# Tuning a nanobody against a Clostridium transcriptional regulator

The starting design is a nanobody modelled against a two-component transcriptional regulator from Clostridium.

Target: MVVERVDESIIEDEVWKYKNIKIDFSTYTFWVDDIGDELTHLNIELLKLFLSSKGKVLTREIIKERIWGEERLINDRNVDFQVWLLRKKLGLTKSELISIRSVGYKLNLRVQ

Starting nanobody: QVQLQESGGGLVQAGGSLRLSCAASGRTSNELPRGWFRKAPGKEREFVAAIFLEDGITYYADSVKGRFAFSRDNAKNTVYLQMNSLKPEDTAVYYCVAWVLVRGSSGQPILKQYWGQGTQVTVSS

Computed backbone of the complex, before any changes:
């Protein structure tokens, strides 16, 4: 008889929200405003890495190692492309997903 | 709306070559890239290559760099992936992707992606 309460607890805890962005990590989907689309596993892992880093600068080497592992099946240019893609997909500004020239990137989420 | 039509997949022996094509129709922009991703059984969909149509700048995954060449024919709204020196580990369904800017209710430009249906590439040893 408490079926509705159990079903609502299945509503995913892996939802992230920031301004007009909503991401459901369990379904690999996101919305910006009313426009929805999907994220690749790579997009998700990259965003999670930035979020967990709490605004610290991540070098391209750290990003490669943490996302692609020790074998480094991707080069610096591909890191740059993947970060560009993530920024554009989520509508983040260059003041939020920041390039640190010749070093790497950091995520600085602004208070609304 | 964007429609993507891939072609050129098939079965080839290791060391061989294939050329994939992806023709786009609908609302596309030369200011945004086209790409190829692939999905092998038991693996996540992985990035293969991208090309920015305006200036022709390309990006390649390290696993394919030097063997694959991405090119475009903007007049036909078509991009190509020349795949040389193919290896069994290149076996996958290859998907074309186009990125397009759309605007949400706030007027903010947002990158939306469109995928083709995929074309199978099988490389036998």
């Amino acid at each position: 008889m408490v079926v509705e309460r159990v079903d609502e607890s299945i509503i995913e805890d892996e939802v992230w929200k920031y301004k007009n962005i909503k991401i459901d990590f369990s379904t690999y989907t996101f919305w910006v405003d009313d426009i929805g689309d999907e994220l690749t596993h790579l997009n998700i892992e990259l965003l999670k890495l930035f979020l967990s880093s709490k605004g610290k600068v991540l070098t391209r080497e750290i990003i490669k190692e943490r996302i692609w592992g020790e074998e480094r099946l991707i080069n610096d240019r591909n890191v740059d492309f993947q970060v560009w893609l993530l920024r554009k997909k989520l509508g983040l500004t260059k003041s939020e997903l920041i390039s640190i020239r010749s070093v790497g990137y950091k995520l600085n989420l602004r208070v609304q | 709306q964007v429609q993507l039509q891939e072609s050129g997949g098939g079965l080839v022996q290791a060391g061989g070559s294939l050329r994939l094509s992806c023709a786009a129709s609908g609302r596309t922009s030369n200011e945004l890239p086209r790409g190829w991703f692939r999905k092998a059984p038991g693996k996540e969909r992985e990035f293969v290559a991208a090309i920015f149509l305006e200036d022709g700048i390309t990006y390649y995954a390290d696993s394919v760099k030097g063997r694959f060449a991405f090119s475009r024919d903007n007049a036909k709204n078509t991009v190509y992936l020349q795949m040389n020196s193919l290896k069994p580990e290149d076996t996958a369904v290859y998907y074309c992707v186009a990125w397009v800017l759309v605007r949400g209710s706030s007027g903010q430009p947002i990158l939306k992606q469109y995928w083709g249906q995929g074309t199978q590439v099988t490389v036998s040893s």

Numbering is sequential along each chain, not by an antibody scheme. All structures and outcomes here come from computation, not from an assay.

The nanobody covers two surfaces. Its P33, F47, A50, F52, Y59 and W99 gather around a target helix bearing F81, W84 and L85. Its CDR3 loop follows the target's strands and turn from V32 to E38 and reaches target K88 and K89. Each mutant is compared with the parent, the best design so far, and its mutations are discarded unless it replaces that parent.

## 1. R103D

The predicted outcome of R103D for engagement of the target is a large loss. In the parent, this CDR3 arginine only grazes target I35, yet the mutant has no reliable pose. So slight a contact does not explain the result, though the new negative charge may be repelled by target D33 and D34.

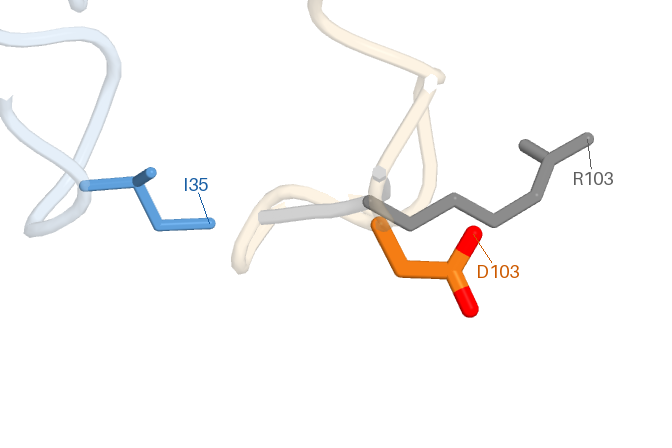
R103D beside target I35, with the old side chain gray, the new one orange and target residues blue. In every panel, a dashed line is a polar contact in that particular model; the description keeps to bonds found in a majority of the models.

## 2. P33F

It seems that P33F, placed in the parent, is inconsequential for predicted binding. The CDR1 proline rests against target W84. Phenylalanine reaches target F81 as well, but binder F52 loses its own contact with F81, so the larger ring may simply trade one contact for another.

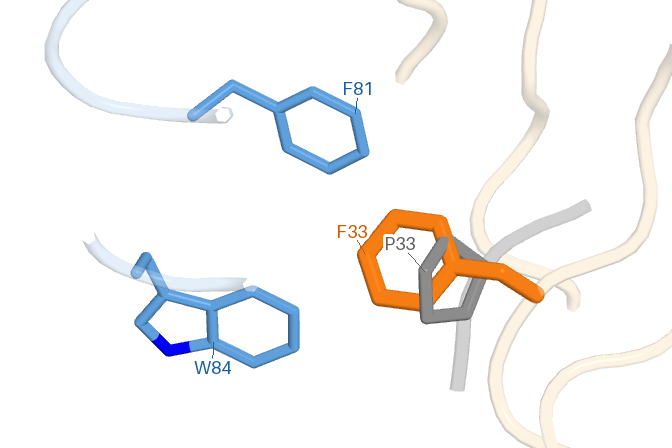
P33F with target F81 and W84.

## 3. S106K

S106K in the binder weakens predicted binding. This CDR3 serine hydrogen-bonds to target D33 through both backbone and side chain. Lysine merely lies against D33, and binder L111 loses contact with target W84. A complementary charge apparently cannot replace a short, well-placed hydroxyl.

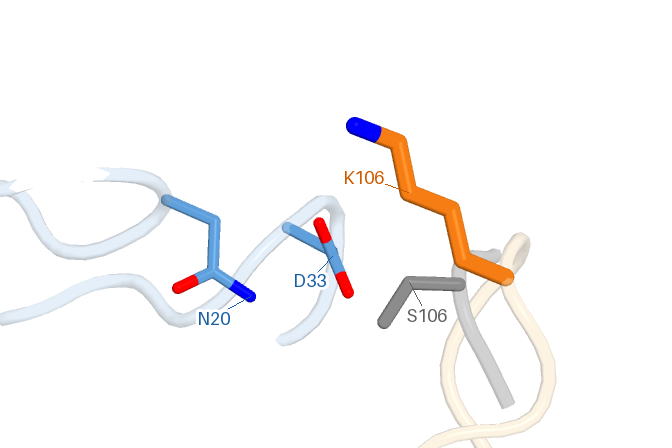
S106K with target N20 and D33.

## 4. S106V

The binder with S106V is predicted to be a weaker hit than the parent. Valine keeps the backbone hydrogen bond to target D33 but has no hydroxyl to make the other. Binder Q108 also loses its bonds to target N20 and G91, suggesting that serine helps position this stretch of loop.

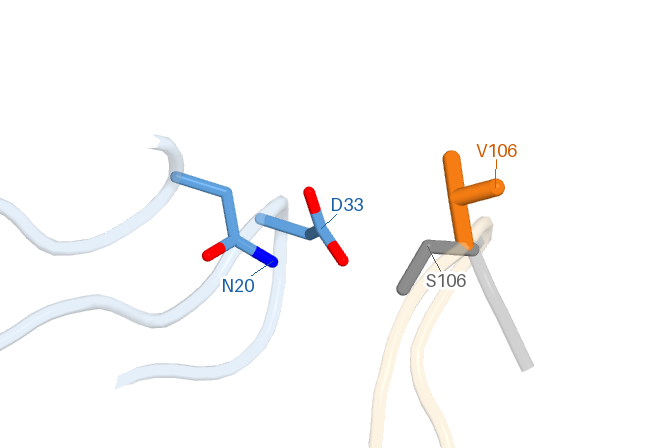
S106V with target N20 and D33.

## 5. S106D

For S106D, the computed outcome is a large loss of engagement, and the mutant cannot be placed with confidence. Aspartate would set a carboxylate against target D33, where serine offers a hydrogen-bond donor. Repulsion on top of the missing bond could explain why it fares worse than lysine or valine.

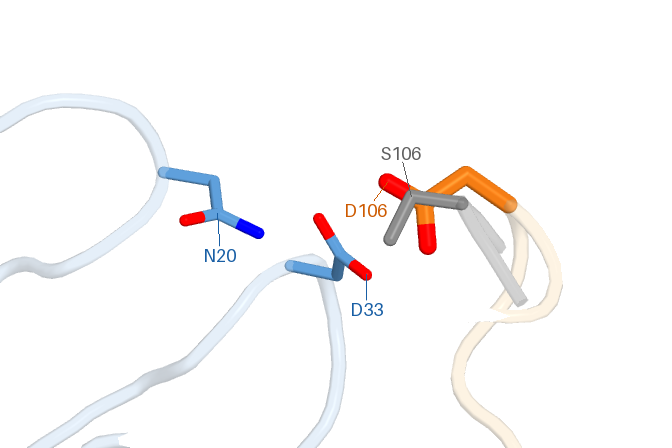
S106D laid onto the parent's pose, with target N20 and D33.

## 6. S106L, I110R and L111F

Together, S106L, I110R and L111F appear highly unfavorable to predicted binding. No dependable pose emerges. In CDR3, leucine removes the hydroxyl that bonds to target D33, and arginine puts a charge where isoleucine meets target V32 and I35. Phenylalanine enlarges a side chain fitted against target W84, K88 and K89. Any of these could contribute.

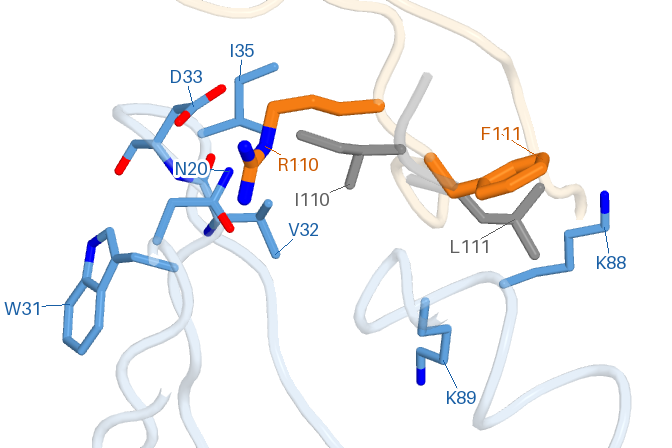
L111F and I110R laid onto the parent's pose, with target residues including V32, I35, K88 and K89.

## 7. Y59I, G104Y and S105L

Introducing Y59I, G104Y and S105L greatly weakens modelled binding and leaves the pose uncertain. The parent's Y59, in CDR2, lies against target R77 and F81. In CDR3, G104 skims target D33 to I35, and the S105 backbone bonds to D33. Losing the aromatic ring or crowding the turn might be responsible, but the effects cannot be separated.

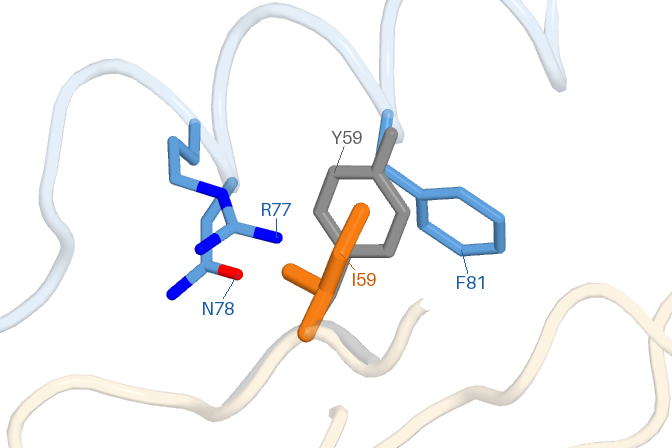
Y59I laid onto the parent's pose, with target R77, N78 and F81.

## 8. K112Y

With K112Y, the binder is expected to be a far weaker hit than the parent. The CDR3 lysine donates a hydrogen bond to the backbone of target G36, whereas the mutant finds no convincing placement. A rigid, neutral ring probably cannot mimic a flexible amine next to the acidic target D37.

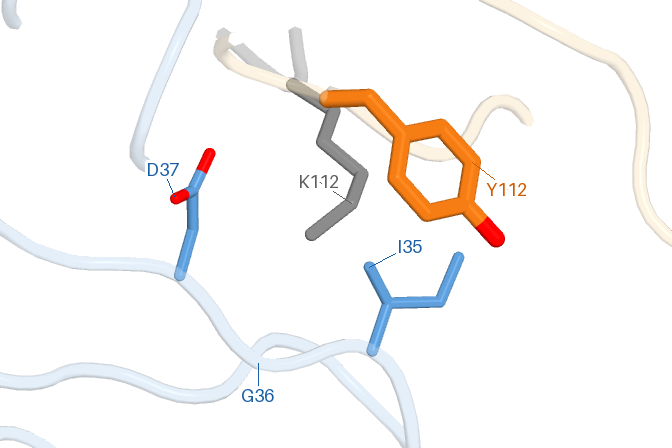
K112Y laid onto the parent's pose, with target I35, G36 and D37.

## 9. Q113R

The predicted result of Q113R is a severe loss of engagement. The CDR3 glutamine lies against target D37, bonds to it through the backbone, and also hydrogen-bonds to target K89 and the E38 backbone. With arginine, the pose is unresolved. An amide both donates and accepts hydrogen bonds, while arginine's side chain only donates and may repel K89.

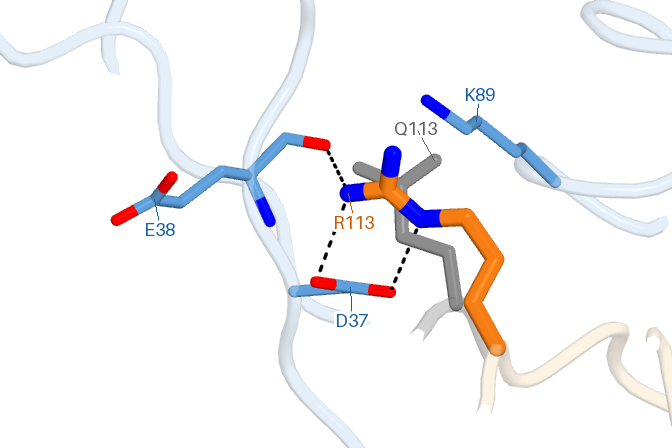
Q113R with target D37, E38 and K89.

## 10. F52L, R103L and K112Y

Placed in the parent, F52L, R103L and K112Y seem strongly unfavorable to computed binding. They remove a CDR2 ring that meets target F81 and W84, a charge near target I35, and the amine that bonds to target G36. No trustworthy pose remains. K112Y alone is similarly damaging, so this mutant says little about either leucine.

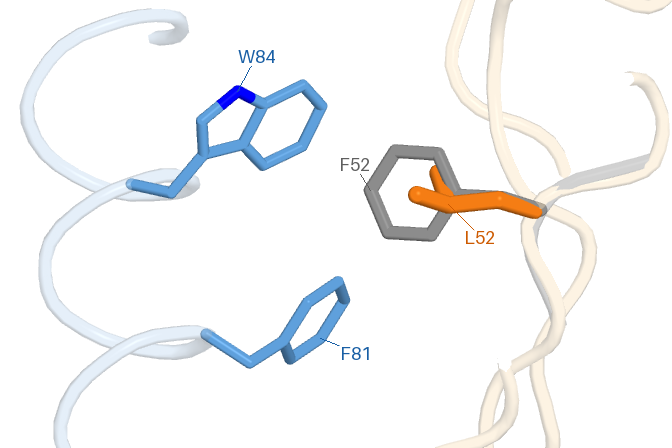
F52L laid onto the parent's pose, with target F81 and W84.

## 11. L111Q

L111Q in the binder sharply weakens predicted binding. The CDR3 leucine nestles against target W84, K88 and K89, with a backbone-to-backbone hydrogen bond to K88. The mutant has no well-defined placement. An aromatic ring and the hydrocarbon stems of lysines likely form a surface too nonpolar for glutamine.

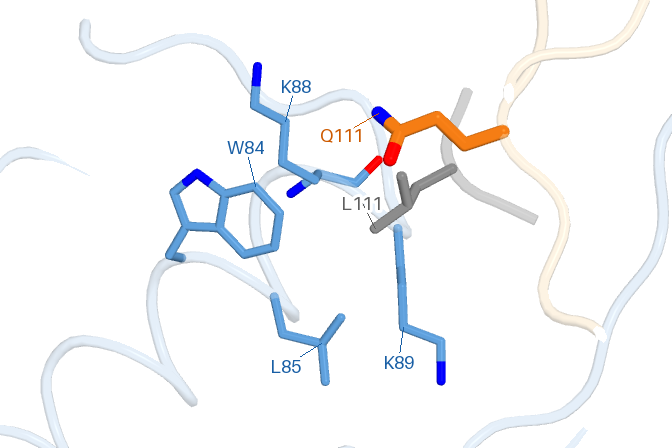
L111Q laid onto the parent's pose, with target W84, L85, K88 and K89.

## 12. Q108T

The binder with Q108T is predicted to be a stronger hit and becomes the parent. The CDR3 glutamine hydrogen-bonds to target N20 and the G91 backbone. Threonine keeps the N20 bond and trades the other for close contact with target V32 and G91. Binder S106 gains a bond to N20, and binder I110 reaches target K89. The shorter, branched side chain may let the loop settle more snugly.

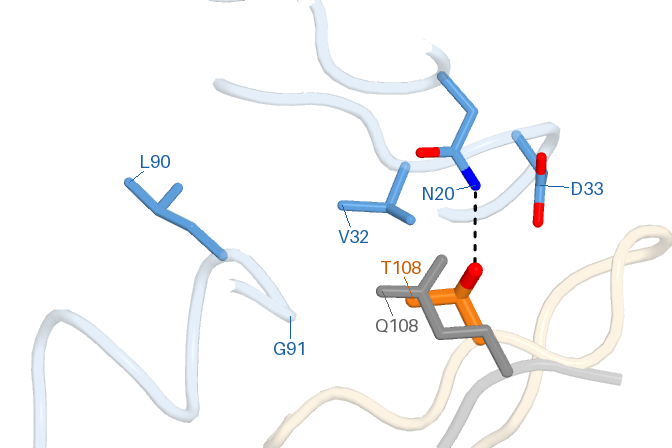
Q108T with target N20, V32, D33, L90 and G91.

## 13. S105R

The modelled outcome of S105R is essentially no change in engagement, so serine stays. In the current parent, its backbone bonds to target D33 and D34. Arginine keeps the D34 bond and leans against that residue but loses the D33 bond, apparently an even exchange.

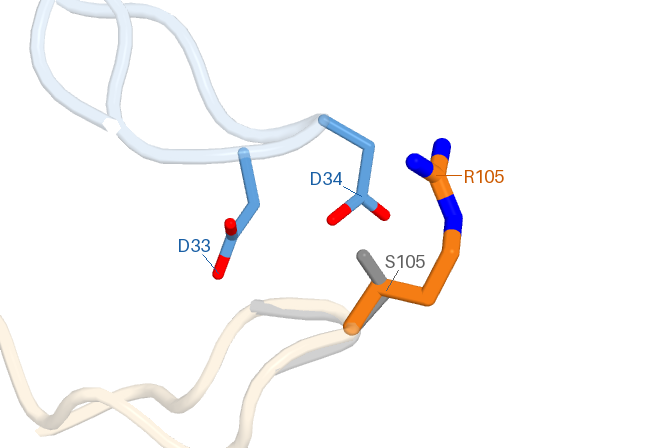
S105R with target D33 and D34.

## 14. G104N

It seems that G104N is unfavorable to predicted binding. Where glycine only brushes the target's turn, asparagine bonds to target D33 and the V32 backbone and touches I35. Other contacts appear too, including a bond from binder S105 to target D34. However, binder V102, S105 and S106 lose interactions with target I35, D33 and N20, respectively. Disturbing these neighbors may cost more than the new contacts return.

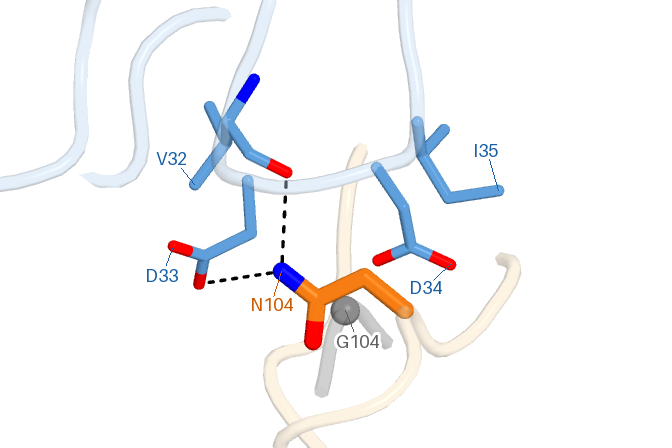
G104N with target V32, D33, D34 and I35.

## 15. L32E

L32E in the binder strengthens predicted binding and is carried forward with Q108T. Neither leucine nor glutamate at this CDR1 position touches the target consistently, so direct contacts do not explain the gain. Longer-range electrostatic attraction is one possibility.

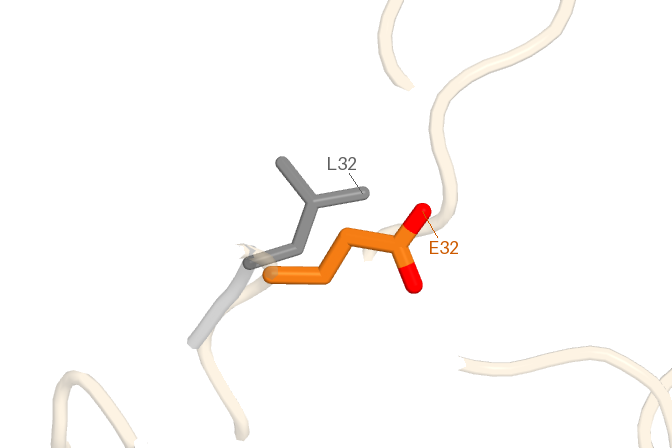
L32E, with no target residue close enough to be drawn.

## 16. P33V, F52M and W99Y

With P33V, F52M and W99Y, the binder is computed to be a stronger hit, and all three mutations are kept. In CDR1, valine adds target F81 to proline's contact with W84. In CDR2, methionine preserves contact with both rings. In CDR3, tyrosine keeps target L85 but exchanges F81 for K89.

Binder E32 now forms a salt bridge with target K88, and binder Q113 regains packing against target D37, while binder I110 loses a contact with target F30. Repacking around the helix plausibly helps, but no single mutation can take the credit.

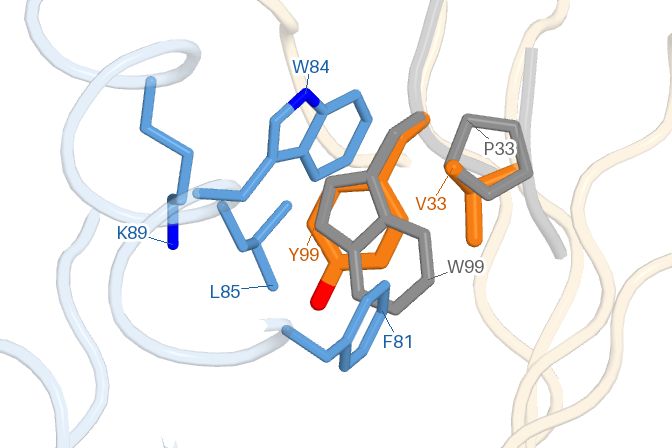
W99Y and P33V with target F81, W84, L85 and K89.

## 17. I110Y

The predicted outcome of I110Y is a loss of engagement. Like isoleucine, tyrosine at this CDR3 position meets target V32 and I35, but it gives up target K89, which binder L111 picks up. Binder V102 loses target I35, and binder S105 loses its backbone bond to target D34. The bulkier ring may displace the loop.

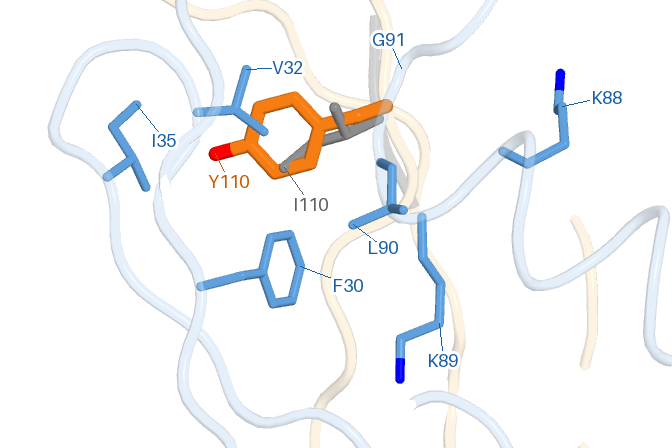
I110Y with target residues including V32, I35 and K89.

## The final design and what the target wants

The best design is mutant 16, which carries L32E, P33V, F52M, W99Y and Q108T. Its interface is confidently modelled, and it is predicted to bind far better than the starting design.

Final nanobody: QVQLQESGGGLVQAGGSLRLSCAASGRTSNEEVRGWFRKAPGKEREFVAAIMLEDGITYYADSVKGRFAFSRDNAKNTVYLQMNSLKPEDTAVYYCVAYVLVRGSSGTPILKQYWGQGTQVTVSS

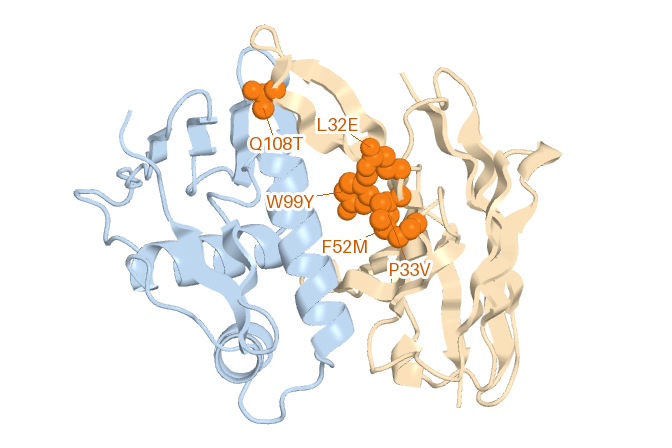
The final complex, with the target pale blue, the binder pale orange and side chains that differ from the start as orange spheres.

Over the target's F81, W84 and L85, the predictions favor a nonpolar and aromatic cover, supplied by binder V33, F47, A50, M52, Y59, Y99 and L111. At its edge, binder E32 provides an acidic partner for target K88.

Along the target's strands and turn, they favor a closely fitted CDR3. In the binder, this means glycine at 104, small hydroxyl side chains at 106 and 108, a branched aliphatic residue at 110, lysine at 112 and glutamine at 113. Position 105 tolerates arginine.

The predictions disfavor aspartate at binder positions 103 and 106, losing the hydroxyl at 106, tyrosine at 110 or 112, a polar amide at 111 and arginine at 113. An added contact or opposite charge is not enough in itself, and the modelled interface favors side chains that fit while leaving CDR3's neighboring hydrogen bonds in place.